# A nanobody against a Geobacter thioesterase

The nanobody covers a patch of this Geobacter thioesterase where strands bearing nonpolar side chains meet a helix and several loops, one of them acidic. Every structure here is modelled, and every verdict on binding is a prediction drawn from those models rather than a measurement.

Target: MNDLFGHIVYSYTRADAINDGVLIDLSERYPEQCGMYRFPVGCTAAVWSLIEHGVAADTGATPAGIVWDILYMSQNYMVARPDEQTVFFDVIIPDARRSKVHRLKAVCHPGDKMEPVITVMLPEED

Starting nanobody: QVQLVESGGGLVQPRGSLRLSCAASGFTFSNKFMSWYRQAPGKEREMVSTIGSSGGSTNYSDSVKGRFTISRDNAKNTVYLHMNSLKPEDTAVYYCNAFSFLNGPWGQGTQVTVSS

Predicted structure:
């Protein structure tokens, strides 16, 4: 995308969202944990905020550990309905001195080059 | 169970046009991203086009941009591929698919043959 009249108008991309901090590229930051899925994985800023809060709330928690828990639980729910594009799941994340159950969703959708990608988000997002 | 039924293929002359249809059932069609793929003999299946759940967010491979148009009718649970300016290299079996965590299931596809 580049230019003047008659060309494709610039649109907001997944790469733009990652650069802006609206999405977090989990596959880049946590490749070991994301390897349970064969597609690139990211999360919204809202989910990332839950991860950061969990790490801040529990000295034994790490971002990689919470990412693992989120993806592991998403996969457990996904295997019951593997042909769906959206899976809702519950995951326990540390919160204010005690762990709290959060309901999240994972969505398989097209990325910037039409490749399948996975985005973890709050149920009400999108 | 999920079913995808492609139709509308056929034999067509170069620079001709075809409209492919994909009837979907067994899932909630109206909230899904949908796609068209094609597979030529001896080649891997390749992505051709995608469309968002509301009919927006369309995208196309470089080889079909400007010639093909994807669309959908959520009332009929159907996705379409309007193919114009067809070339012999467009010859393939065309498949529709929903994005899924396991990339399936697939229909039988519909054959498009562009005579040289």
């Amino acid at each position: 995308m580049n230019d003047l009249f008659g060309h494709i108008v610039y649109s907001y991309t997944r790469a733009d969202a990652i650069n802006d901090g609206v999405l977090i590229d989990l596959s880049e930051r946590y490749p070991e944990q994301c390897g349970m899925y064969r597609f690139p994985v990211g999360c919204t800023a809202a989910v990332w905020s839950l991860i950061e809060h969990g790490v801040a709330a529990d000295t034994g928690a790490t971002p990689a550990g919470i990412v693992w828990d989120i993806l592991y639980m998403s996969q457990n729910y996904m295997v019951a309905r593997p042909d769906e594009q959206t899976v809702f799941f519950d995951v326990i994340i540390p919160d204010a001195r005690r762990s709290k159950v959060h309901r999240l969703k994972a969505v398989c959708h097209p990325g910037d080059k039409m490749e399948p990608v996975i985005t973890v988000m709050l149920p009400e997002e999108d | 169970q999920v079913q995808l039924v492609e139709s509308g293929g056929g034999l067509v002359q170069p620079r001709g046009s075809l409209r492919l249809s994909c009837a979907a059932s067994g899932f909630t069609f109206s909230n899904k991203f949908m796609s068209w793929y094609r597979q030529a003999p001896g080649k891997e299946r390749e992505m051709v086009s995608t469309i968002g759940s509301s009919g927006g967010s369309t995208n196309y491979s470089d080889s079909v941009k400007g010639r093909f148009t994807i669309s959908r009718d959520n009332a009929k649970n159907t996705v379409y591929l309007h193919m114009n300016s067809l070339k012999p290299e467009d010859t393939a079996v065309y498949y529709c698919n929903a994005f899924s965590f396991l990339n399936g299931p697939w229909g039988q596809g519909t054959q498009v043959t562009v005579s040289s």

Numbering runs sequentially along each chain, not by an antibody scheme. Target residues are always marked as such; all others belong to the nanobody.

At the outset, F101 in CDR3 lies against target residues including Y37, M78, V87 and I118, while F33 and F99 meet target H109 and P110. K32 forms a salt bridge with target E84. Each candidate is built on, and compared with, the best design so far, called the template.

## 1. F33L+L102E

Problem: What happens with F33L+L102E, in CDR1 and CDR3?

Solution: Predicted affinity decreases sharply, and no reliable binding pose emerges. In the template, F33 rests on target Q85, H109 and P110, and L102 on target P82. Removing an aromatic ring or placing acid near an acidic loop could each be costly. The template stays.

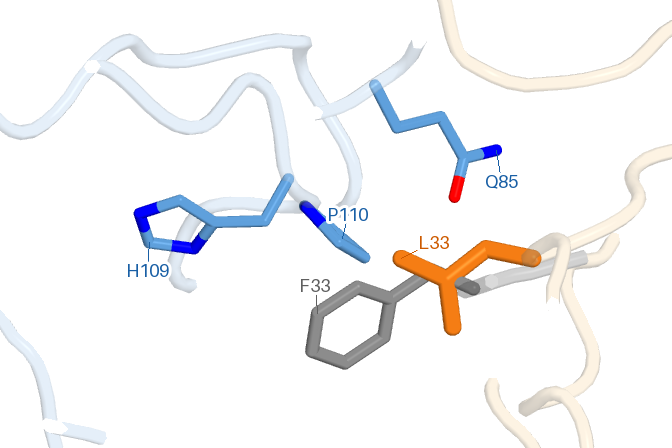
F33L beside target Q85, H109 and P110, with the old side chain gray, the new one orange and target residues blue. Only one of the repeated predictions is pictured each time, with dashes for its possible hydrogen bonds; the description keeps to bonds found in a majority of the models.

## 2. N31F+K32R

Problem: How do the CDR1 neighbours N31F+K32R fare?

Solution: Predicted affinity increases, making this the template. Position 31 only grazes target Q85 before and after. R32 trades lysine's salt bridge for a hydrogen bond to the backbone of target D83, while packing against target E84 and Q85. The A98 backbone gains a hydrogen bond to target Q85, and F99 loses target C108. Arginine's branched tip may suit this loop, though neither mutation is tested alone.

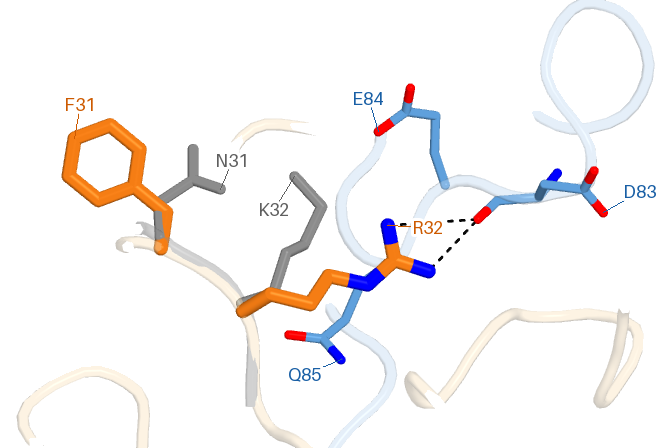
N31F+K32R near target D83, E84 and Q85.

## 3. F31Q+S57N+P105H

Problem: What follows from F31Q+S57N+P105H, one mutation in each CDR?

Solution: The modelled interface deteriorates badly, leaving no dependable pose. F31 and S57 had only brushed target Q85 and G6, respectively, whereas P105 packed against target D83. Losing proline's rigidity might unsettle CDR3, but the cause is unresolved. All three are discarded.

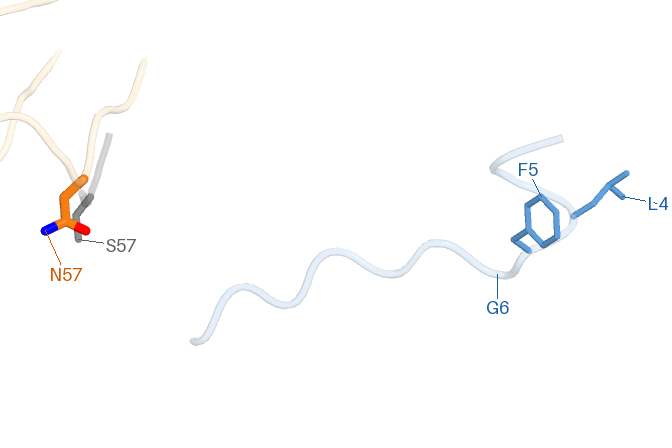
S57N near target L4, F5 and G6.

## 4. S100D+G104D

Problem: What do two aspartates in CDR3, S100D+G104D, do?

Solution: Predicted affinity is far lower, and the complex cannot be placed with confidence. S100 had packed against target D83, which G104 lightly touched. Repulsion between like charges is a plausible explanation, as is the loss of glycine's flexibility. The template is unchanged.

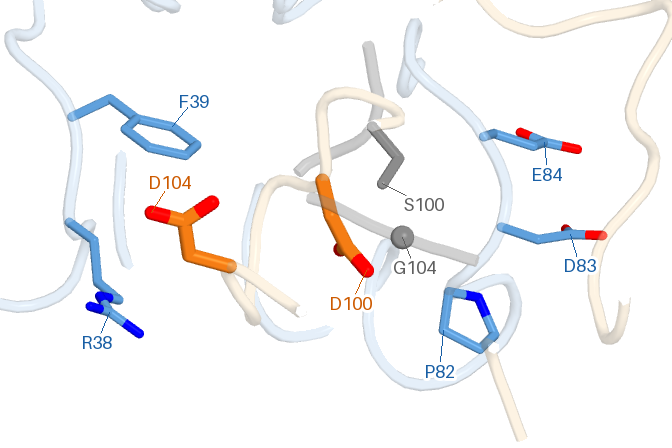
S100D+G104D with target R38, F39, P82, D83 and E84.

## 5. F31N+F101M+N103E

Problem: What comes of F31N+F101M+N103E, which restores asparagine in CDR1 and alters CDR3?

Solution: The modelled interface improves, and all three mutations carry forward. Like phenylalanine, M101 packs against target M78, V87, A106, V107, C108 and I118. It gives up packing on target E84, Q85 and T86, but reaches target Y37 and makes a backbone-to-backbone hydrogen bond with target E84. Where N103 merely skimmed target F39, E103 forms a salt bridge with target R38. Position 31 remains marginal.

F99 regains target C108, while F33 loses target H109, T50 loses target P110 and A98 loses its hydrogen bond. A flexible nonpolar side chain and a new charge pair plausibly outweigh these losses, although their shares are unknown.

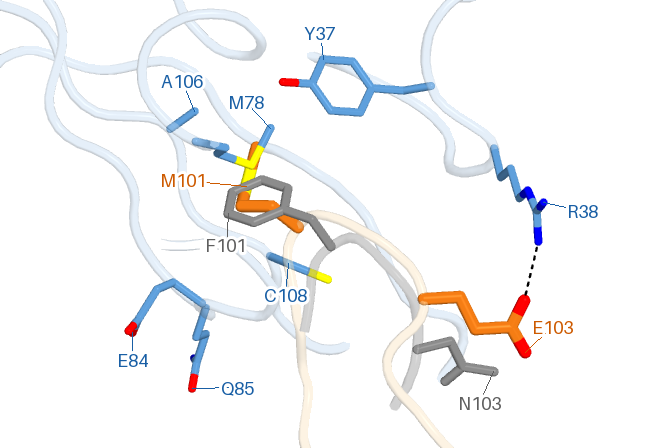
F101M+N103E among target Y37, R38, M78, E84, Q85, A106 and C108.

## 6. R32K+T50L

Problem: How does R32K+T50L, in CDR1 and CDR2, compare?

Solution: Predicted affinity decreases greatly, so the template stands. Here R32 had both a hydrogen bond to the target D83 backbone and a salt bridge with target E84; K32 only packs against target Q85. L50 keeps threonine's contact with target M114 and adds target P110, apparently without compensating.

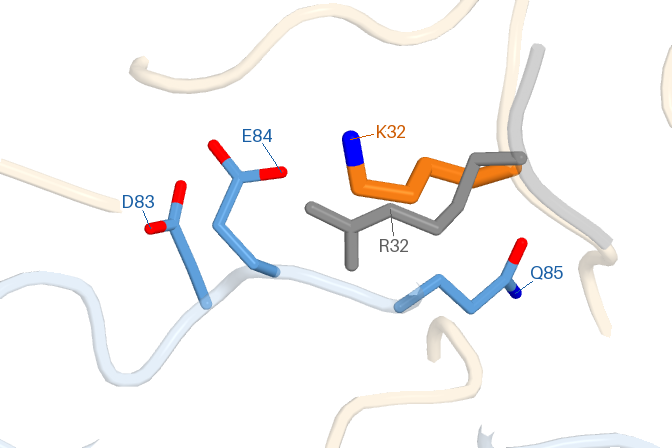
R32K beside target D83, E84 and Q85.

## 7. F33A+S100R

Problem: What is the effect of F33A+S100R, shrinking one side chain and enlarging another?

Solution: Predicted affinity is much lower, with no trustworthy pose. F33 had packed against target Q85 and P110, and S100 had hydrogen-bonded to target D83. Alanine offers little packing surface, and arginine may be too bulky despite its complementary charge. Neither is kept.

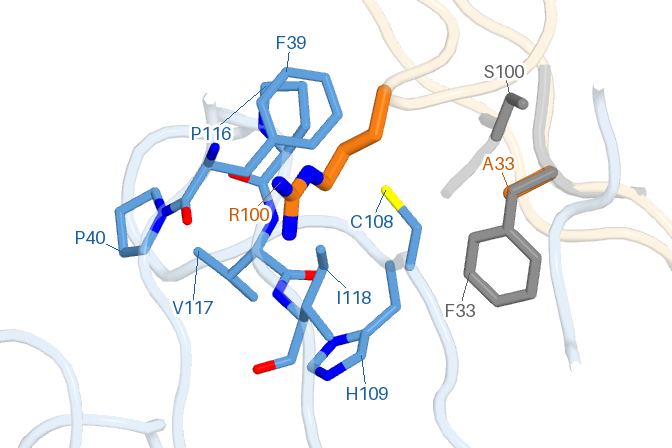
F33A+S100R laid onto the template's pose, with target F39, P40, C108, H109, P116, V117 and I118.

## 8. T50M+L102H

Problem: Where does T50M+L102H, in CDR2 and CDR3, lead?

Solution: The modelled interface deteriorates severely, and the template remains. M50 adds target P110 to the existing contact with target M114. H102 leaves target M78, where leucine packed, to touch target P82 and hydrogen-bond to its backbone. F33 gains target H109, and S100 and P105 make new contacts with target D83. Losing nonpolar packing at 102 may matter, but these mostly added contacts explain the result poorly.

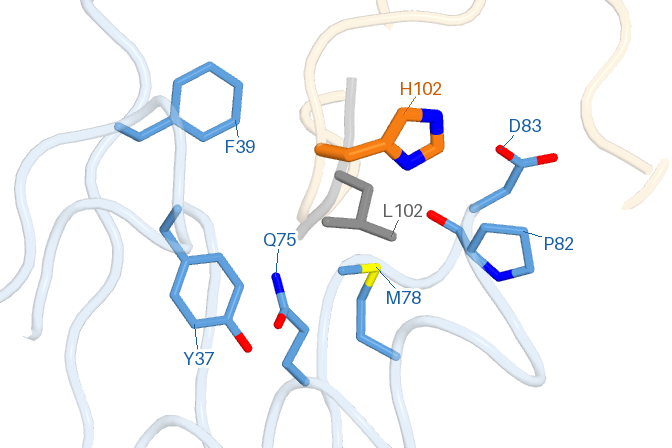
L102H with target Y37, F39, Q75, M78, P82 and D83.

## 9. F29I+S53P

Problem: What does F29I+S53P, in CDR1 and CDR2, bring?

Solution: Predicted affinity is higher, and this candidate becomes the template. Neither position touches the target consistently, before or after, but F33 recovers its packing against target H109. The mutations may act indirectly by shaping the loops; the contacts alone cannot establish why.

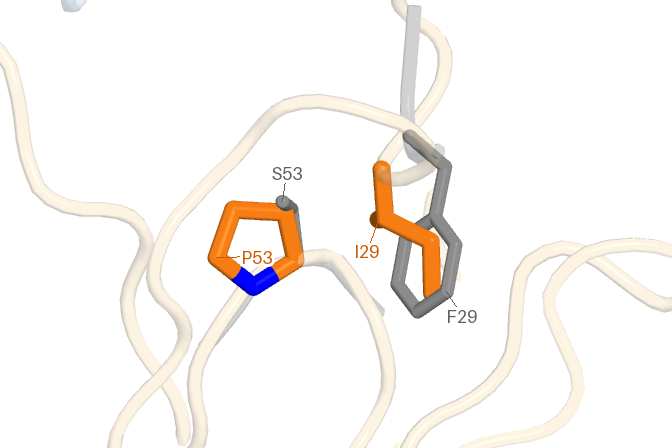
F29I+S53P, with no target residue close enough to be drawn.

## 10. R32N+S100M

Problem: How does the interface respond to R32N+S100M?

Solution: Predicted affinity decreases steeply. R32 had hydrogen-bonded to the target D83 backbone and packed against target Q85, whereas the shorter N32 scarcely reaches the latter. M100 lies against target D83 as serine did. Lost reach at 32 is a likely contributor, and the template is retained.

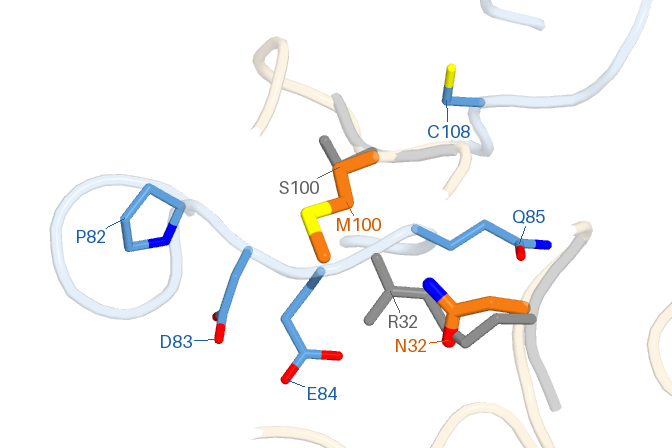
R32N+S100M near target P82, D83, E84, Q85 and C108.

## 11. N31L+F99L

Problem: What do two leucines, N31L+F99L, change?

Solution: The modelled interface deteriorates markedly, and both are dropped. L31 lacks the backbone hydrogen bond that N31 makes to target Q85 in this template. L99 keeps target P110 and P116 but loses target C108 and H109, suggesting that it covers the strands less well than a ring. M101 and L102 also lose target Y37. Against these losses, R32 gains a salt bridge with target E84, and framework M47 reaches target E115 and P116.

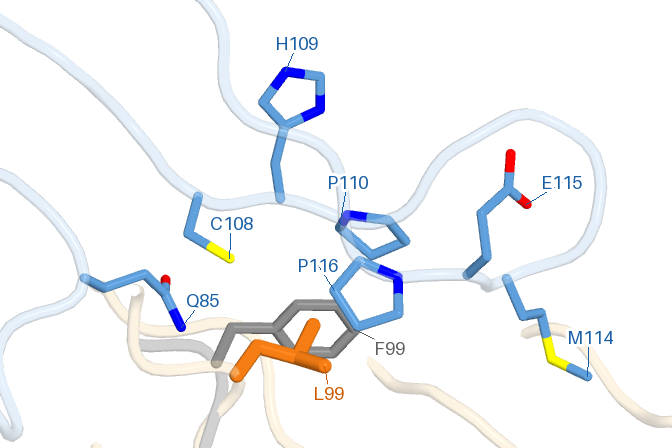
F99L with target Q85, C108, H109, P110, M114, E115 and P116.

## 12. S100T+L102K+E103S

Problem: What results from S100T+L102K+E103S, all within CDR3?

Solution: Predicted affinity is far lower, so the template holds. T100 still meets target D83, but K102 keeps only target M78, losing leucine's contacts with target Y37 and P82. S103 forfeits the salt bridge with target R38 and most contact with target F39. M101 loses its backbone bond to target E84. These losses probably outweigh the salt bridge that R32 gains with target E84.

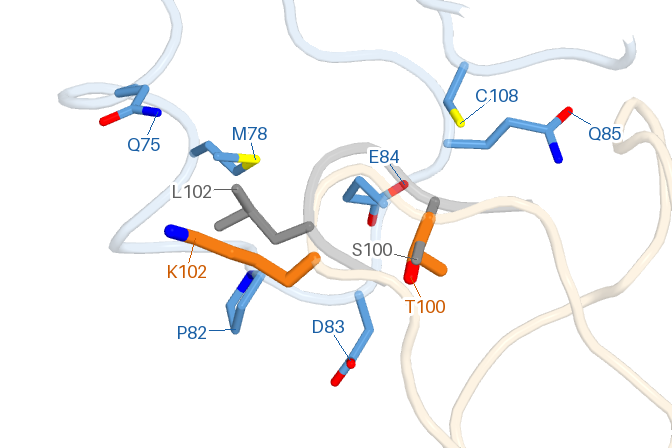
S100T+L102K among target Q75, M78, P82, D83, E84, Q85 and C108.

## 13. N31S+N59H

Problem: What happens when N31S+N59H replaces two asparagines?

Solution: Predicted affinity decreases substantially, and the candidate is set aside. S31 loses the backbone hydrogen bond to target Q85, while H59 packs against target M114 just as N59 did. Earlier templates managed without that bond, so the contacts hardly explain so large a change.

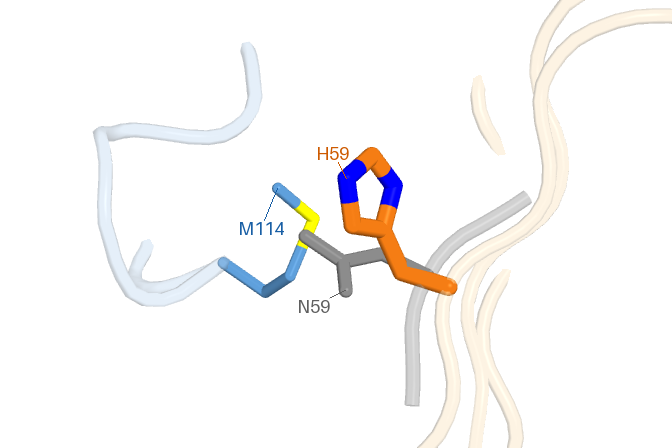
N59H beside target M114.

## 14. R32K+F99M

Problem: How does R32K+F99M, in CDR1 and CDR3, perform?

Solution: The modelled interface deteriorates considerably, leaving the template in place. This time K32 preserves the hydrogen bond to the target D83 backbone, but loses packing against target Q85. M99 retains target H109, P110 and P116 while losing target C108. Both replacements lack a flat end group, which may weaken the fit.

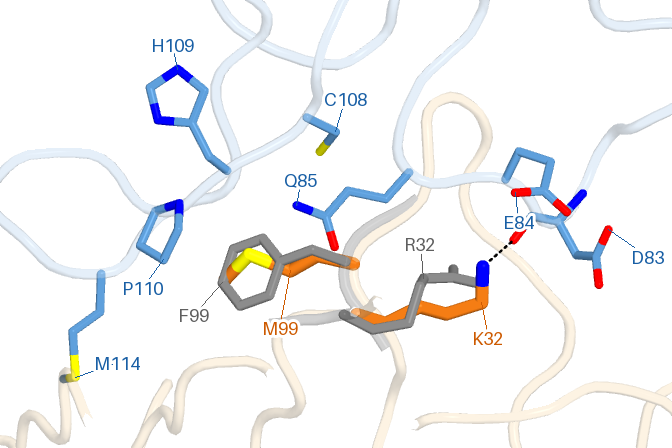
R32K+F99M with target D83, E84, Q85, C108, H109, P110 and M114.

## 15. F99S+M101N

Problem: What do the polar CDR3 mutations F99S+M101N produce?

Solution: Predicted affinity is much lower, and no convincing pose is found. F99 and M101 had covered the target's strands, including target C108, P116 and I118. Small polar side chains presumably cannot replace that nonpolar packing. Neither is adopted.

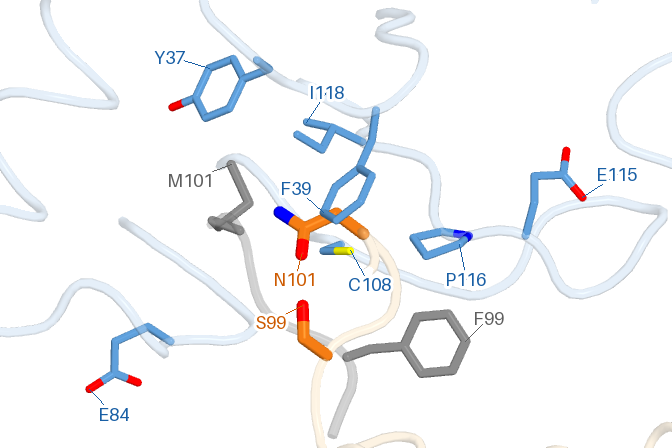
F99S+M101N laid onto the template's pose, with target Y37, F39, E84, C108, E115, P116 and I118.

## The best design

Candidate 9 is the best overall, differing from the start by F29I+K32R+S53P+F101M+N103E. Its predicted affinity is far higher than the starting nanobody's, and its interface is modelled with confidence.

Final nanobody: QVQLVESGGGLVQPRGSLRLSCAASGFTISNRFMSWYRQAPGKEREMVSTIGPSGGSTNYSDSVKGRFTISRDNAKNTVYLHMNSLKPEDTAVYYCNAFSMLEGPWGQGTQVTVSS

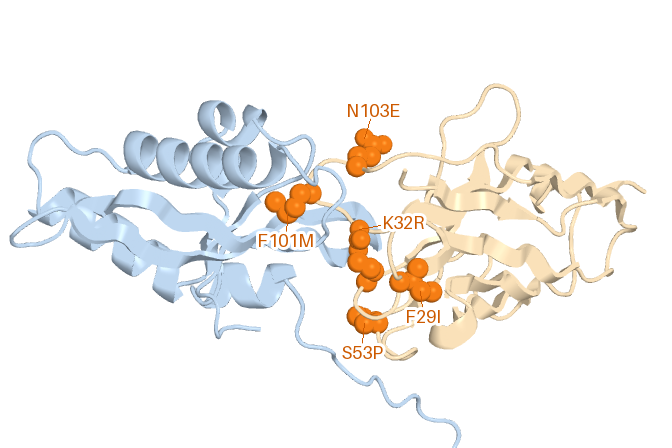
The final complex, with the target pale blue, the nanobody pale orange and side chains that differ from the start as orange spheres.

## What this target wants

The predictions favor a nonpolar centre: methionine at 101 against target Y37, M78, V87 and I118, phenylalanines at 33 and 99 over target H109 and P110, and leucine at 102 against target Y37, M78 and P82. Around it, they favor arginine at 32 and a small serine at 100 beside target D83, asparagine at 31 by target Q85, and glutamate at 103 paired with target R38. I29 and P53 may help indirectly.

Because mutations always came in groups, each preference is an inference. The models argue against acids beside target D83, smaller or polar replacements for the phenylalanines, polar residues at 101 or 102, and extra bulk at 50 or 100.